# Shaping a minibinder against a MobC relaxosome protein

The starting design was an 81-residue, three-helix minibinder set against a largely helical surface of a MobC family plasmid mobilization relaxosome protein from Gordonia.

Target sequence, possibly a single domain: MSAKSSIIHVRVKDDERAAVDEIRDFYSAKDASAAIRHAIKLTHRYVKKQRAKGEVGNPVREEPRSRPVRSESARWASLLTQSTASINRVGNNANQIARRVNSGEVVELQEFVAELRELVAQIQAGVHEHLQS

Starting binder: MMTLEERVEKAEELSESGDVDELKEGLQEWLSILSEGIDILEENLSIQKLYDFLYIYRLFSDFAESFKEKVEEEEEEEEEE

Predicted structure:
Amino acid sequence: MSAKSSIIHVRVKDDERAAVDEIRDFYSAKDASAAIRHAIKLTHRYVKKQRAKGEVGNPVREEPRSRPVRSESARWASLLTQSTASINRVGNNANQIARRVNSGEVVELQEFVAELRELVAQIQAGVHEHLQS
Amino acid sequence: MMTLEERVEKAEELSESGDVDELKEGLQEWLSILSEGIDILEENLSIQKLYDFLYIYRLFSDFAESFKEKVEEEEEEEEEE
């Protein structure tokens, strides 16, 4: 047992409770506590990102810049843009499959699992190519 | 051998890094995690296993979007300079 744990008591409104339930469902979290911890993690990540933006907004340019290897950053941005588009498309398919199963439909999962495998392989190949260059 | 859950926790730590090189390492780890999850799903194909996998998949999707935003921020900074 850790002496470092603490409890925060929060009264929640009905709509806040519904939001926690929606978060729990979206992330397939075990219970409300897990959903809340996940929400805290995501919000904390957002806050850290916003603070970093504020700090970057004041930097003094100290030396003239040659045009850096812009093609590397652009190539990574291109890879990630294509990857996230594919990730979202497959995720939408997964959501539709889950809805069909929840409505009592019999669904063949083999083709979807093959699609997951192909997605991962495509992204892995793209990452490998970028690391080689 | 680490459990899949333990691997996910480690990958999330890499995902929070402000260092692009650590984010690249995190991407490779997430892809390996997904491969292991797909292996588990293929071994015992079921709706419950699908939901267990989709939880991990959602975390990966959030990471991929965050990494894209970070690279785009660095690209914008280079353009201003």

The binder's second helix lay along the target from Val113 to Val127. Its third helix followed the target from Trp76 to Asn102, with binder Tyr57 lodged among hydrophobic side chains. Salt bridges bordered this core, linking binder Glu12 and Glu16 to target Lys41 and Lys48, and binder Asp39 and Glu42 to target Arg117.

All structures and outcomes here were computed, and experiments might show something different.

## 1. Tyrosine 51 to glutamate, glutamate 78 to glutamine

With these swaps, the binder was predicted to bind about as avidly as the starting design, which remained the current lead. Tyr51 had rested on target Ala98 and hydrogen-bonded to Asn102, whereas Glu51 only grazed the target. Gln78 lost what had been a faint contact. The tyrosine's hydrogen bond therefore seemed dispensable.

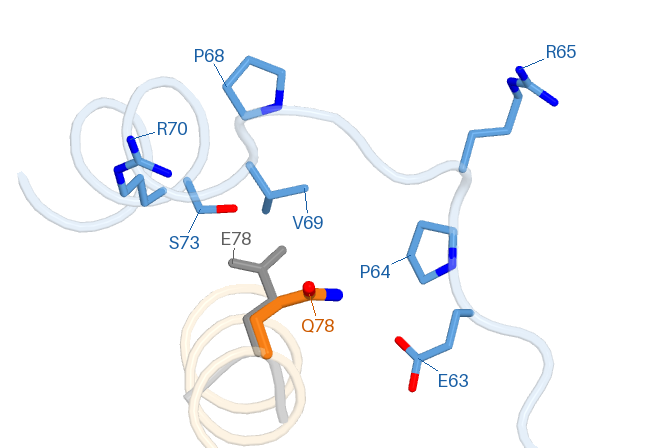
Glutamate 78 to glutamine near target Arg65, Arg70 and Ser73, with the old side chain gray, the new one orange and target residues blue. Here and below, any dashes link polar atoms that lie close in one sampled model; only those that persist from model to model count as bonds in the text.

## 2. Tyrosine 57 to isoleucine, lysine 68 to glycine

Once these swaps were in the sequence, predicted affinity was lower. Tyr57 had hydrogen-bonded to the backbone of target Ile87 and fitted against Ile87, Val90, Gly91, Leu116 and Leu119. The shorter isoleucine reached only Ile87. Gly68 gave up most of the lysine's contact with target Leu80 and Thr81, and glycine also tends to destabilize helices. Either swap could have been costly.

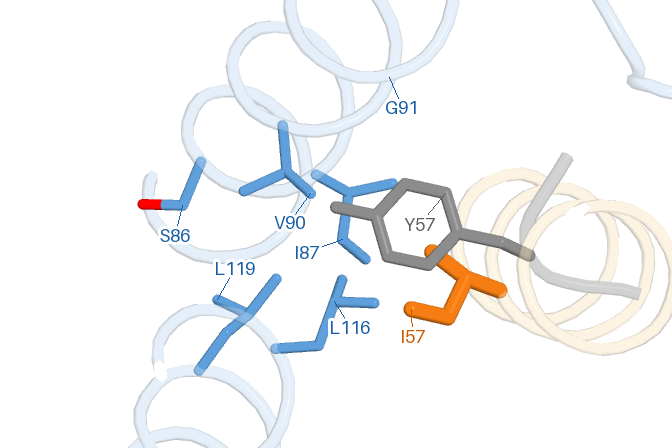
Tyrosine 57 to isoleucine among target Ile87, Val90, Gly91, Leu116 and Leu119.

## 3. Serine 35 to phenylalanine, glutamate 79 to lysine

This pair weakened modelled binding. Phe35 lay against target Val120, Ala121 and Gln124, where serine had made little contact, while Lys79 lost a light touch on target Arg67. Elsewhere, binder Tyr57 and Arg58 lost their hydrogen bonds to the target. The added bulk may have bought local contact at the expense of the wider fit.

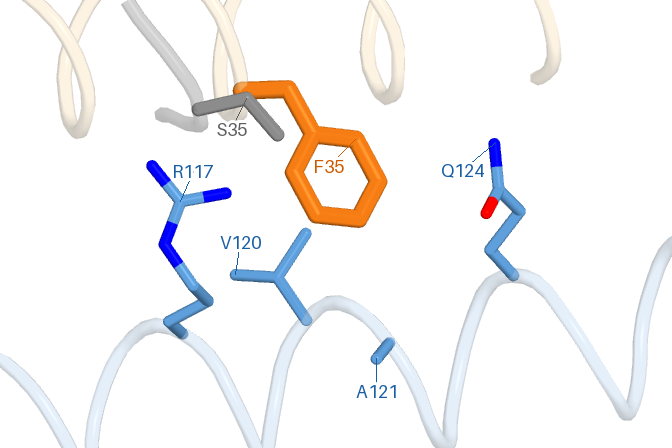
Serine 35 to phenylalanine beside target Arg117, Val120, Ala121 and Gln124.

## 4. Aspartate 39 to glutamine, glutamate 78 to tryptophan

These swaps were expected to weaken binding. Neutral Gln39 could not keep the salt bridge to target Arg117. Trp78 found a contact with target Arg65, but the hydrogen bonds from binder Tyr57 and Arg58 disappeared again. The new contacts apparently did not repay those losses.

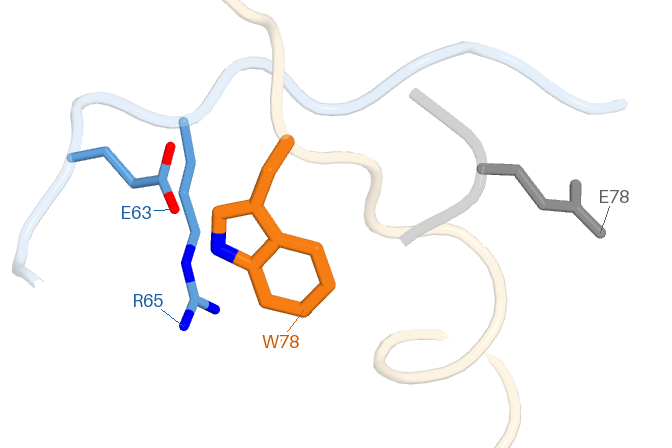
Glutamate 78 to tryptophan near target Glu63 and Arg65, with the old binder superposed on the new pose.

## 5. Glutamate 80 to tryptophan

The binder carrying this swap was predicted to bind less avidly than the current lead. Glu80 had no lasting partner, and tryptophan only brushed target Pro64 and Arg65. The contacts did not explain the decline, though a large hydrophobic ring generally offers little unless it can be buried.

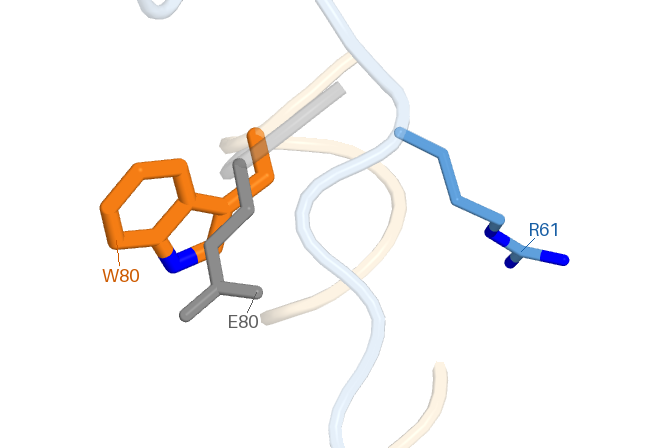
Glutamate 80 to tryptophan near target Arg61.

## 6. Glutamate 42 to aspartate, tyrosine 51 to phenylalanine

With both swaps in place, computed affinity was higher, and this design became the current lead. Asp42, one carbon shorter, preserved the contact with target Val113 and the salt bridge to Arg117. Phe51 gave up the hydrogen bond to target Asn102 but met Val101 as well as Ala98. A purely hydrophobic ring plausibly suited that patch, although neither swap was tested alone.

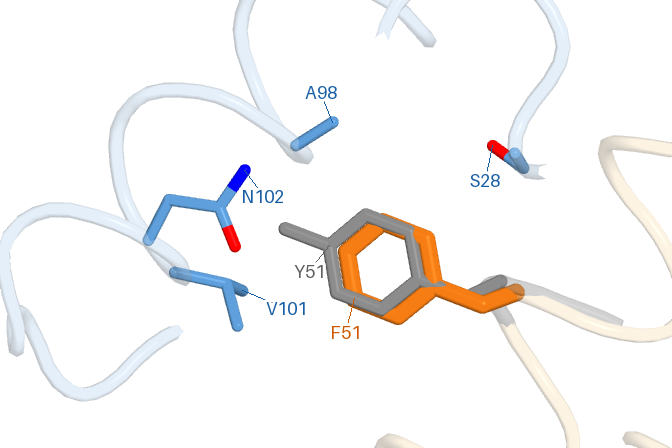
Tyrosine 51 to phenylalanine beside target Ser28, Ala98, Val101 and Asn102.

## 7. Glutamate 16 to glutamine, aspartate 39 to leucine

Together these swaps greatly weakened predicted binding. In the current lead, Glu16 had lightly touched target Lys41 and Lys48, and Asp39 had paired with target Arg117. Neither replacement held a lasting contact. As in trial 4, removing negative charge opposite basic target residues was a likely cost.

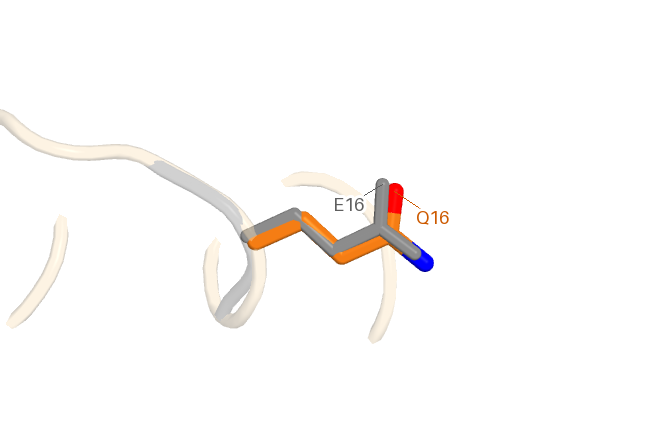
Glutamate 16 to glutamine, with the old binder superposed on the new pose and no target residue near enough to draw.

## 8. Leucine 31 to phenylalanine, glutamate 81 to aspartate

This pair was expected to weaken binding sharply. The variant could not be placed reliably, so its contacts were unknown. Leu31 had fitted against target Ile123 and Gln124, while the terminal Glu81 had only skimmed target Arg65. Crowding by the rigid ring was a possible cause, but the change at the tail could not be excluded.

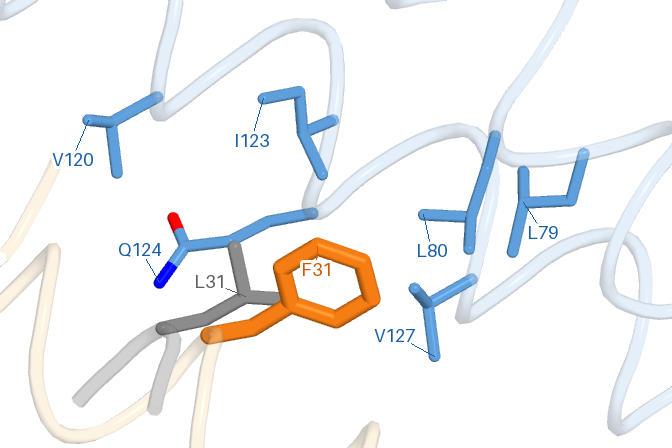
Leucine 31 to phenylalanine among target Leu80, Val120, Ile123, Gln124 and Val127.

## 9. Leucine 50 to glycine, phenylalanine 63 to valine

This binder was predicted to bind far less avidly than the current lead, and its position on the target was uncertain. Glycine removed the side chain that had met target Leu109 and Phe112. Phe63 had scarcely reached target Arg45, but might have supported the binder's own fold. Both replacements were also poorer helix formers.

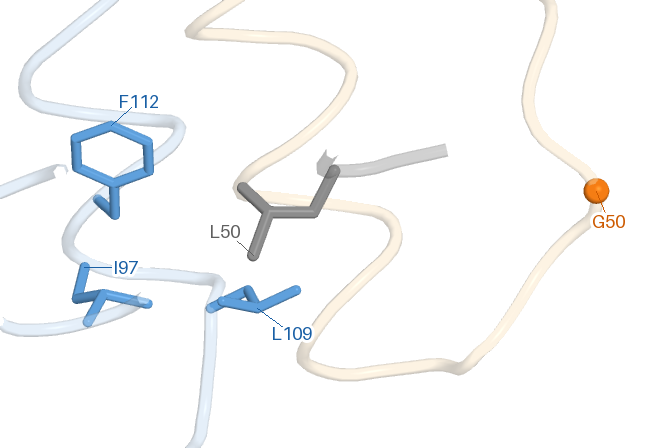
Leucine 50 to glycine near target Ile97, Leu109 and Phe112, with the variant superposed on the earlier pose.

## 10. Valine 71 to glycine

Once this swap was made, predicted affinity was much lower, and no dependable arrangement of the complex emerged. Val71 had nestled among target Ser73, Trp76, Ala77 and Leu80. Because the swap came alone, the effect belonged to this position, probably through lost hydrophobic contact, a looser helix, or both.

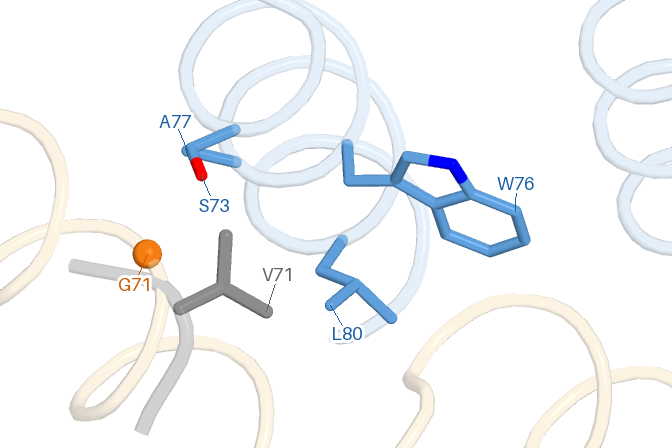
Valine 71 to glycine near target Ser73, Trp76, Ala77 and Leu80, with the variant superposed on the earlier pose.

## 11. Tyrosine 57 to isoleucine, alanine 64 to histidine

These swaps severely weakened modelled binding and left the binder's placement unresolved. Isoleucine again removed the ring and hydroxyl that had engaged the pocket around target Ile87. Ala64 had sat just within reach of target Thr84 and Ile87, where histidine may have been too large or too polar.

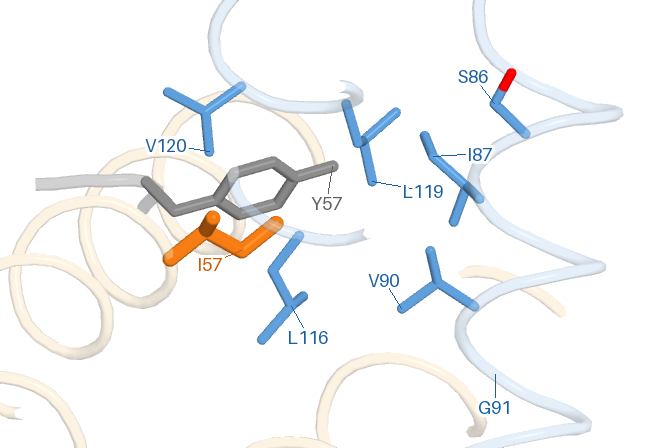
Tyrosine 57 to isoleucine among target Ile87, Val90, Leu116, Leu119 and Val120.

## 12. Lysine 24 to arginine, aspartate 62 to glutamine

The two swaps were expected to weaken binding. Arg24 kept the lysine's salt bridge to target Glu72 and its contact with Trp76. Gln62 lost the aspartate's faint contacts with target Tyr27, His38, Leu42 and Arg45, and binder Arg58 slipped off target Tyr27. Lost attraction to Arg45 may have mattered, but the contacts gave no firm explanation.

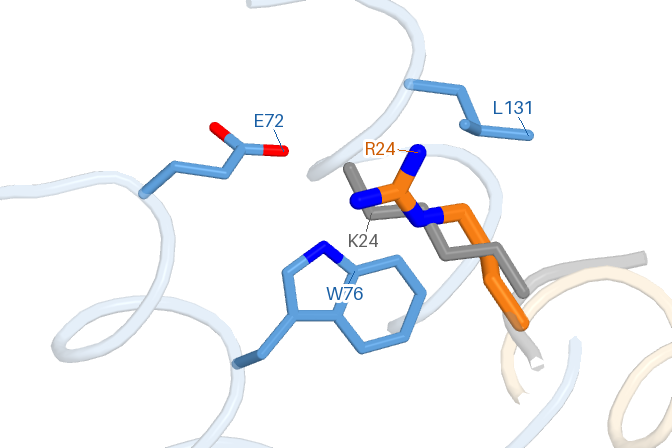
Lysine 24 to arginine beside target Glu72, Trp76 and Leu131.

## 13. Isoleucine 38 to valine, glutamate 69 to aspartate

With these swaps, the binder was predicted to bind much less avidly than the current lead, and it could not be positioned with confidence. Ile38 had pressed against target Leu116 and Arg117, and Glu69 had formed a salt bridge with target Lys49. Each swap preserved the chemistry but removed a carbon, suggesting that reach or helix stability mattered at one or both sites.

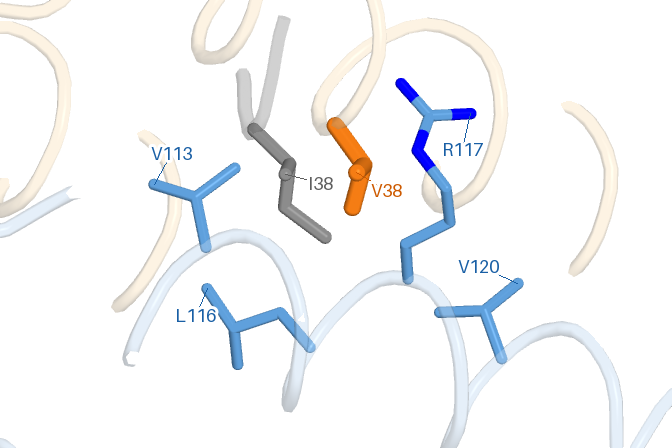
Isoleucine 38 to valine beside target Val113, Leu116, Arg117 and Val120.

## 14. Glutamate 81 to glutamine

With this swap in the sequence, computed affinity rose, and Gln81 joined Asp42 and Phe51 in the current lead. Old and new side chains alike only grazed target Arg65, so the contacts did not explain the gain. Removing a charge from the very acidic tail might have eased repulsion within it or with nearby target Glu62 and Glu63.

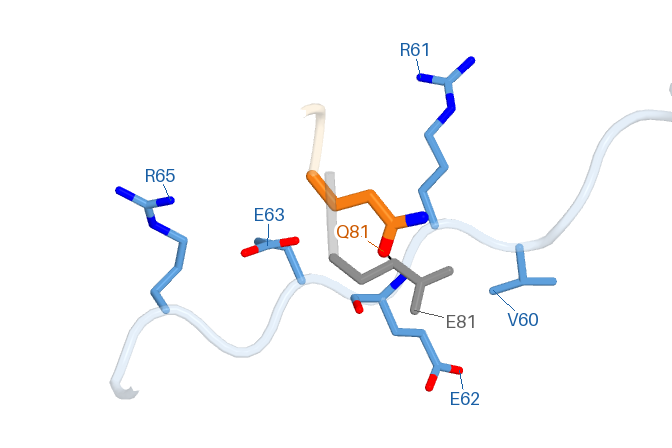
Glutamate 81 to glutamine near target Arg61, Glu62, Glu63 and Arg65.

## 15. Glutamate 12 to lysine, glutamate 16 to lysine

These charge reversals weakened predicted binding. Glu12 had lain against target Lys41, and Glu16 had formed a salt bridge with target Lys48. Neither new lysine kept a stable contact, consistent with like charges repelling across this edge of the interface.

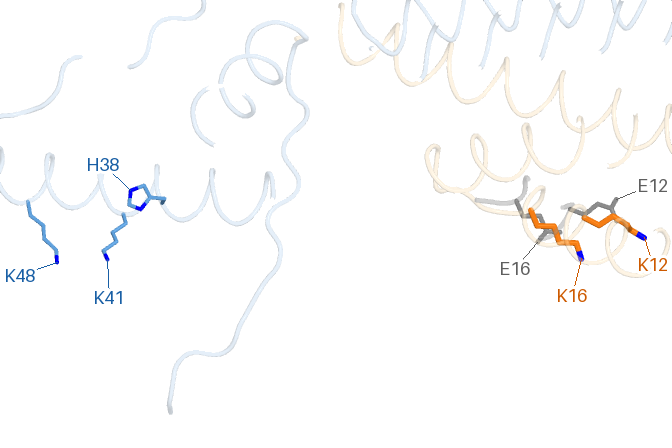
Glutamates 12 and 16 to lysine opposite target His38, Lys41 and Lys48.

## 16. Leucine 50 to phenylalanine, glutamate 75 to valine

This pair was expected to improve binding, and both swaps entered the current lead. Phe50 retained target Leu109 and Phe112 while extending to Ala94, Ile97 and Ala98. Val75 touched target Ser73 as well as Ala74. Binder Arg58 gained a hydrogen bond to the backbone of target Phe26, and binder Glu65 gained one to target Asn88. Fuller occupation of the hydrophobic pocket by Phe50 would fit trial 9 too, but its share of the gain was not isolated.

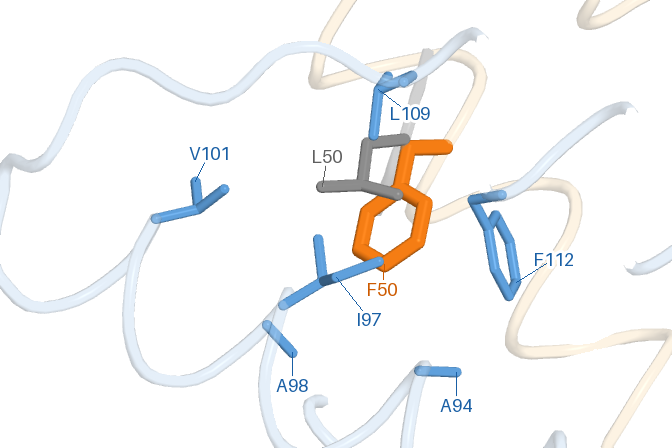
Leucine 50 to phenylalanine among target Ala94, Ile97, Ala98, Leu109 and Phe112.

## 17. Glutamate 65 to alanine, glutamate 78 to leucine

The resulting binder was predicted to bind about as avidly as the current lead, which was retained. Ala65 lost the hydrogen bond to target Asn88 and most of the contact with Thr84. Leu78 exchanged a hydrogen bond to target Ser73 for contact with Arg70. Either those bonds were worth little, as is common where water competes, or the new contacts offset them.

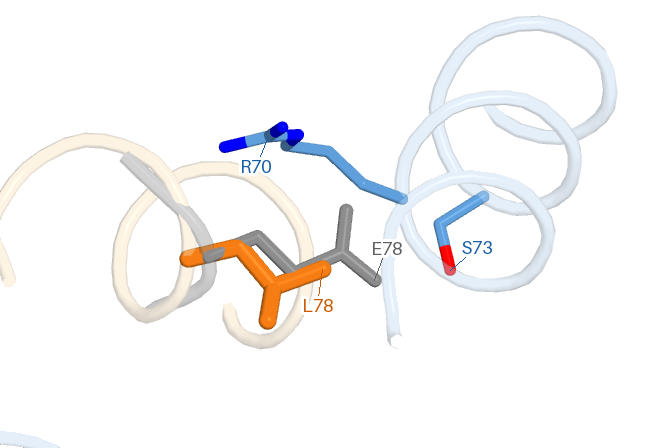
Glutamate 78 to leucine near target Arg70 and Ser73, with the old binder superposed on the new pose.

## 18. Tyrosine 57 to leucine, arginine 58 to methionine

Once these swaps were present, predicted affinity was far lower. Leu57, like isoleucine before it, reached only target Ile87 and made no hydrogen bond. Met58 stayed against target Tyr27 but lost the arginine's hydrogen bonds to Asn95 and the Phe26 backbone. Hydrophobicity alone apparently could not replace this pair's shape and polar groups.

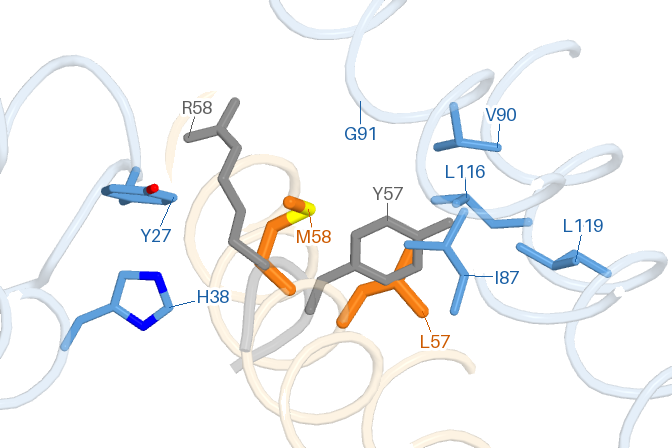
Tyrosine 57 to leucine and arginine 58 to methionine among target Tyr27, His38, Ile87, Val90 and Leu116.

## 19. Serine 35 to aspartate, valine 75 to isoleucine

These swaps left modelled binding essentially unchanged and were not kept. Asp35, like serine, only skimmed target Val120 and Gln124. Ile75 held target Ser73 but no longer Ala74. Both sites seemed to tolerate a modest change in size.

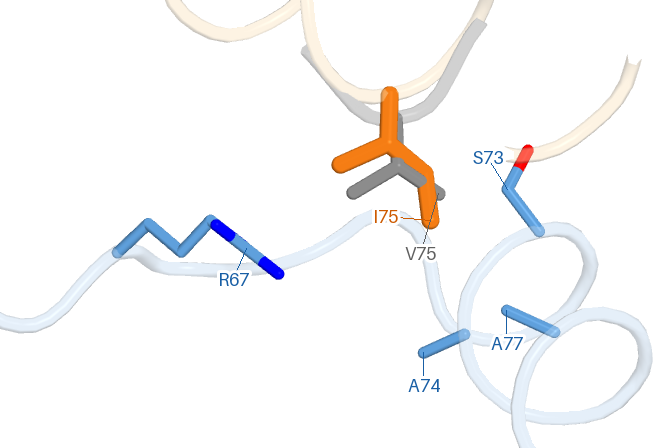
Valine 75 to isoleucine near target Arg67, Ser73, Ala74 and Ala77, with the old binder superposed on the new pose.

## The final design

The best design came from trial 16. It carried glutamate 42 to aspartate, leucine 50 to phenylalanine, tyrosine 51 to phenylalanine, glutamate 75 to valine and glutamate 81 to glutamine. It was predicted to bind far better than the start, with a confidently modelled interface.

Final binder: MMTLEERVEKAEELSESGDVDELKEGLQEWLSILSEGIDILDENLSIQKFFDFLYIYRLFSDFAESFKEKVEEEVEEEEEQ

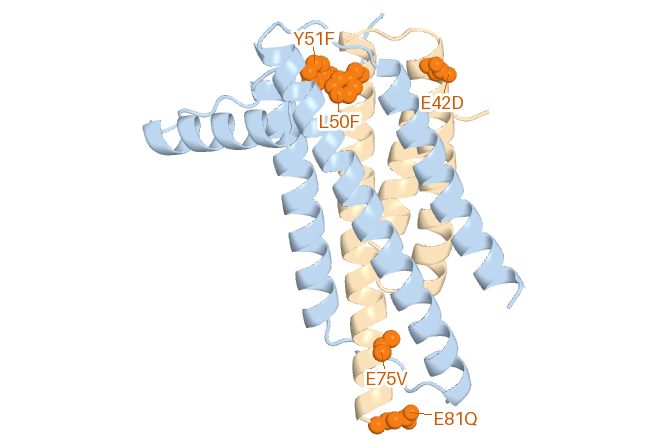
The final complex, with the target pale blue, the binder pale orange and side chains that differ from the start as orange spheres.

## What this target wants from a binder

The predictions favored a well-filled hydrophobic core. On the binder's third helix, that meant phenylalanines at 50 and 51 against the target patch spanning Ala94 to Phe112, tyrosine at 57 reaching the backbone of target Ile87, and valine at 71 beside target Trp76 and Leu80. Binder Arg58 added hydrogen bonds, while Leu31 and Ile38 seated the second helix. Among these, only position 71 was tested alone.

Around the core, the predictions favored acidic binder residues at 12 and 16, facing target Lys41 and Lys48, and at 39 and 42, facing target Arg117. Neutral glutamine was preferred to glutamate at binder position 81, and valine or isoleucine suited 75.

They disfavored glycine at 71 and tryptophan at 80. On the evidence of paired swaps, they also argued against aliphatic replacements for Tyr57, smaller side chains at 38 or 50, bulky rings at 31, 35 or 64, and neutralizing or reversing the acids that faced target Lys41, Lys48 and Arg117.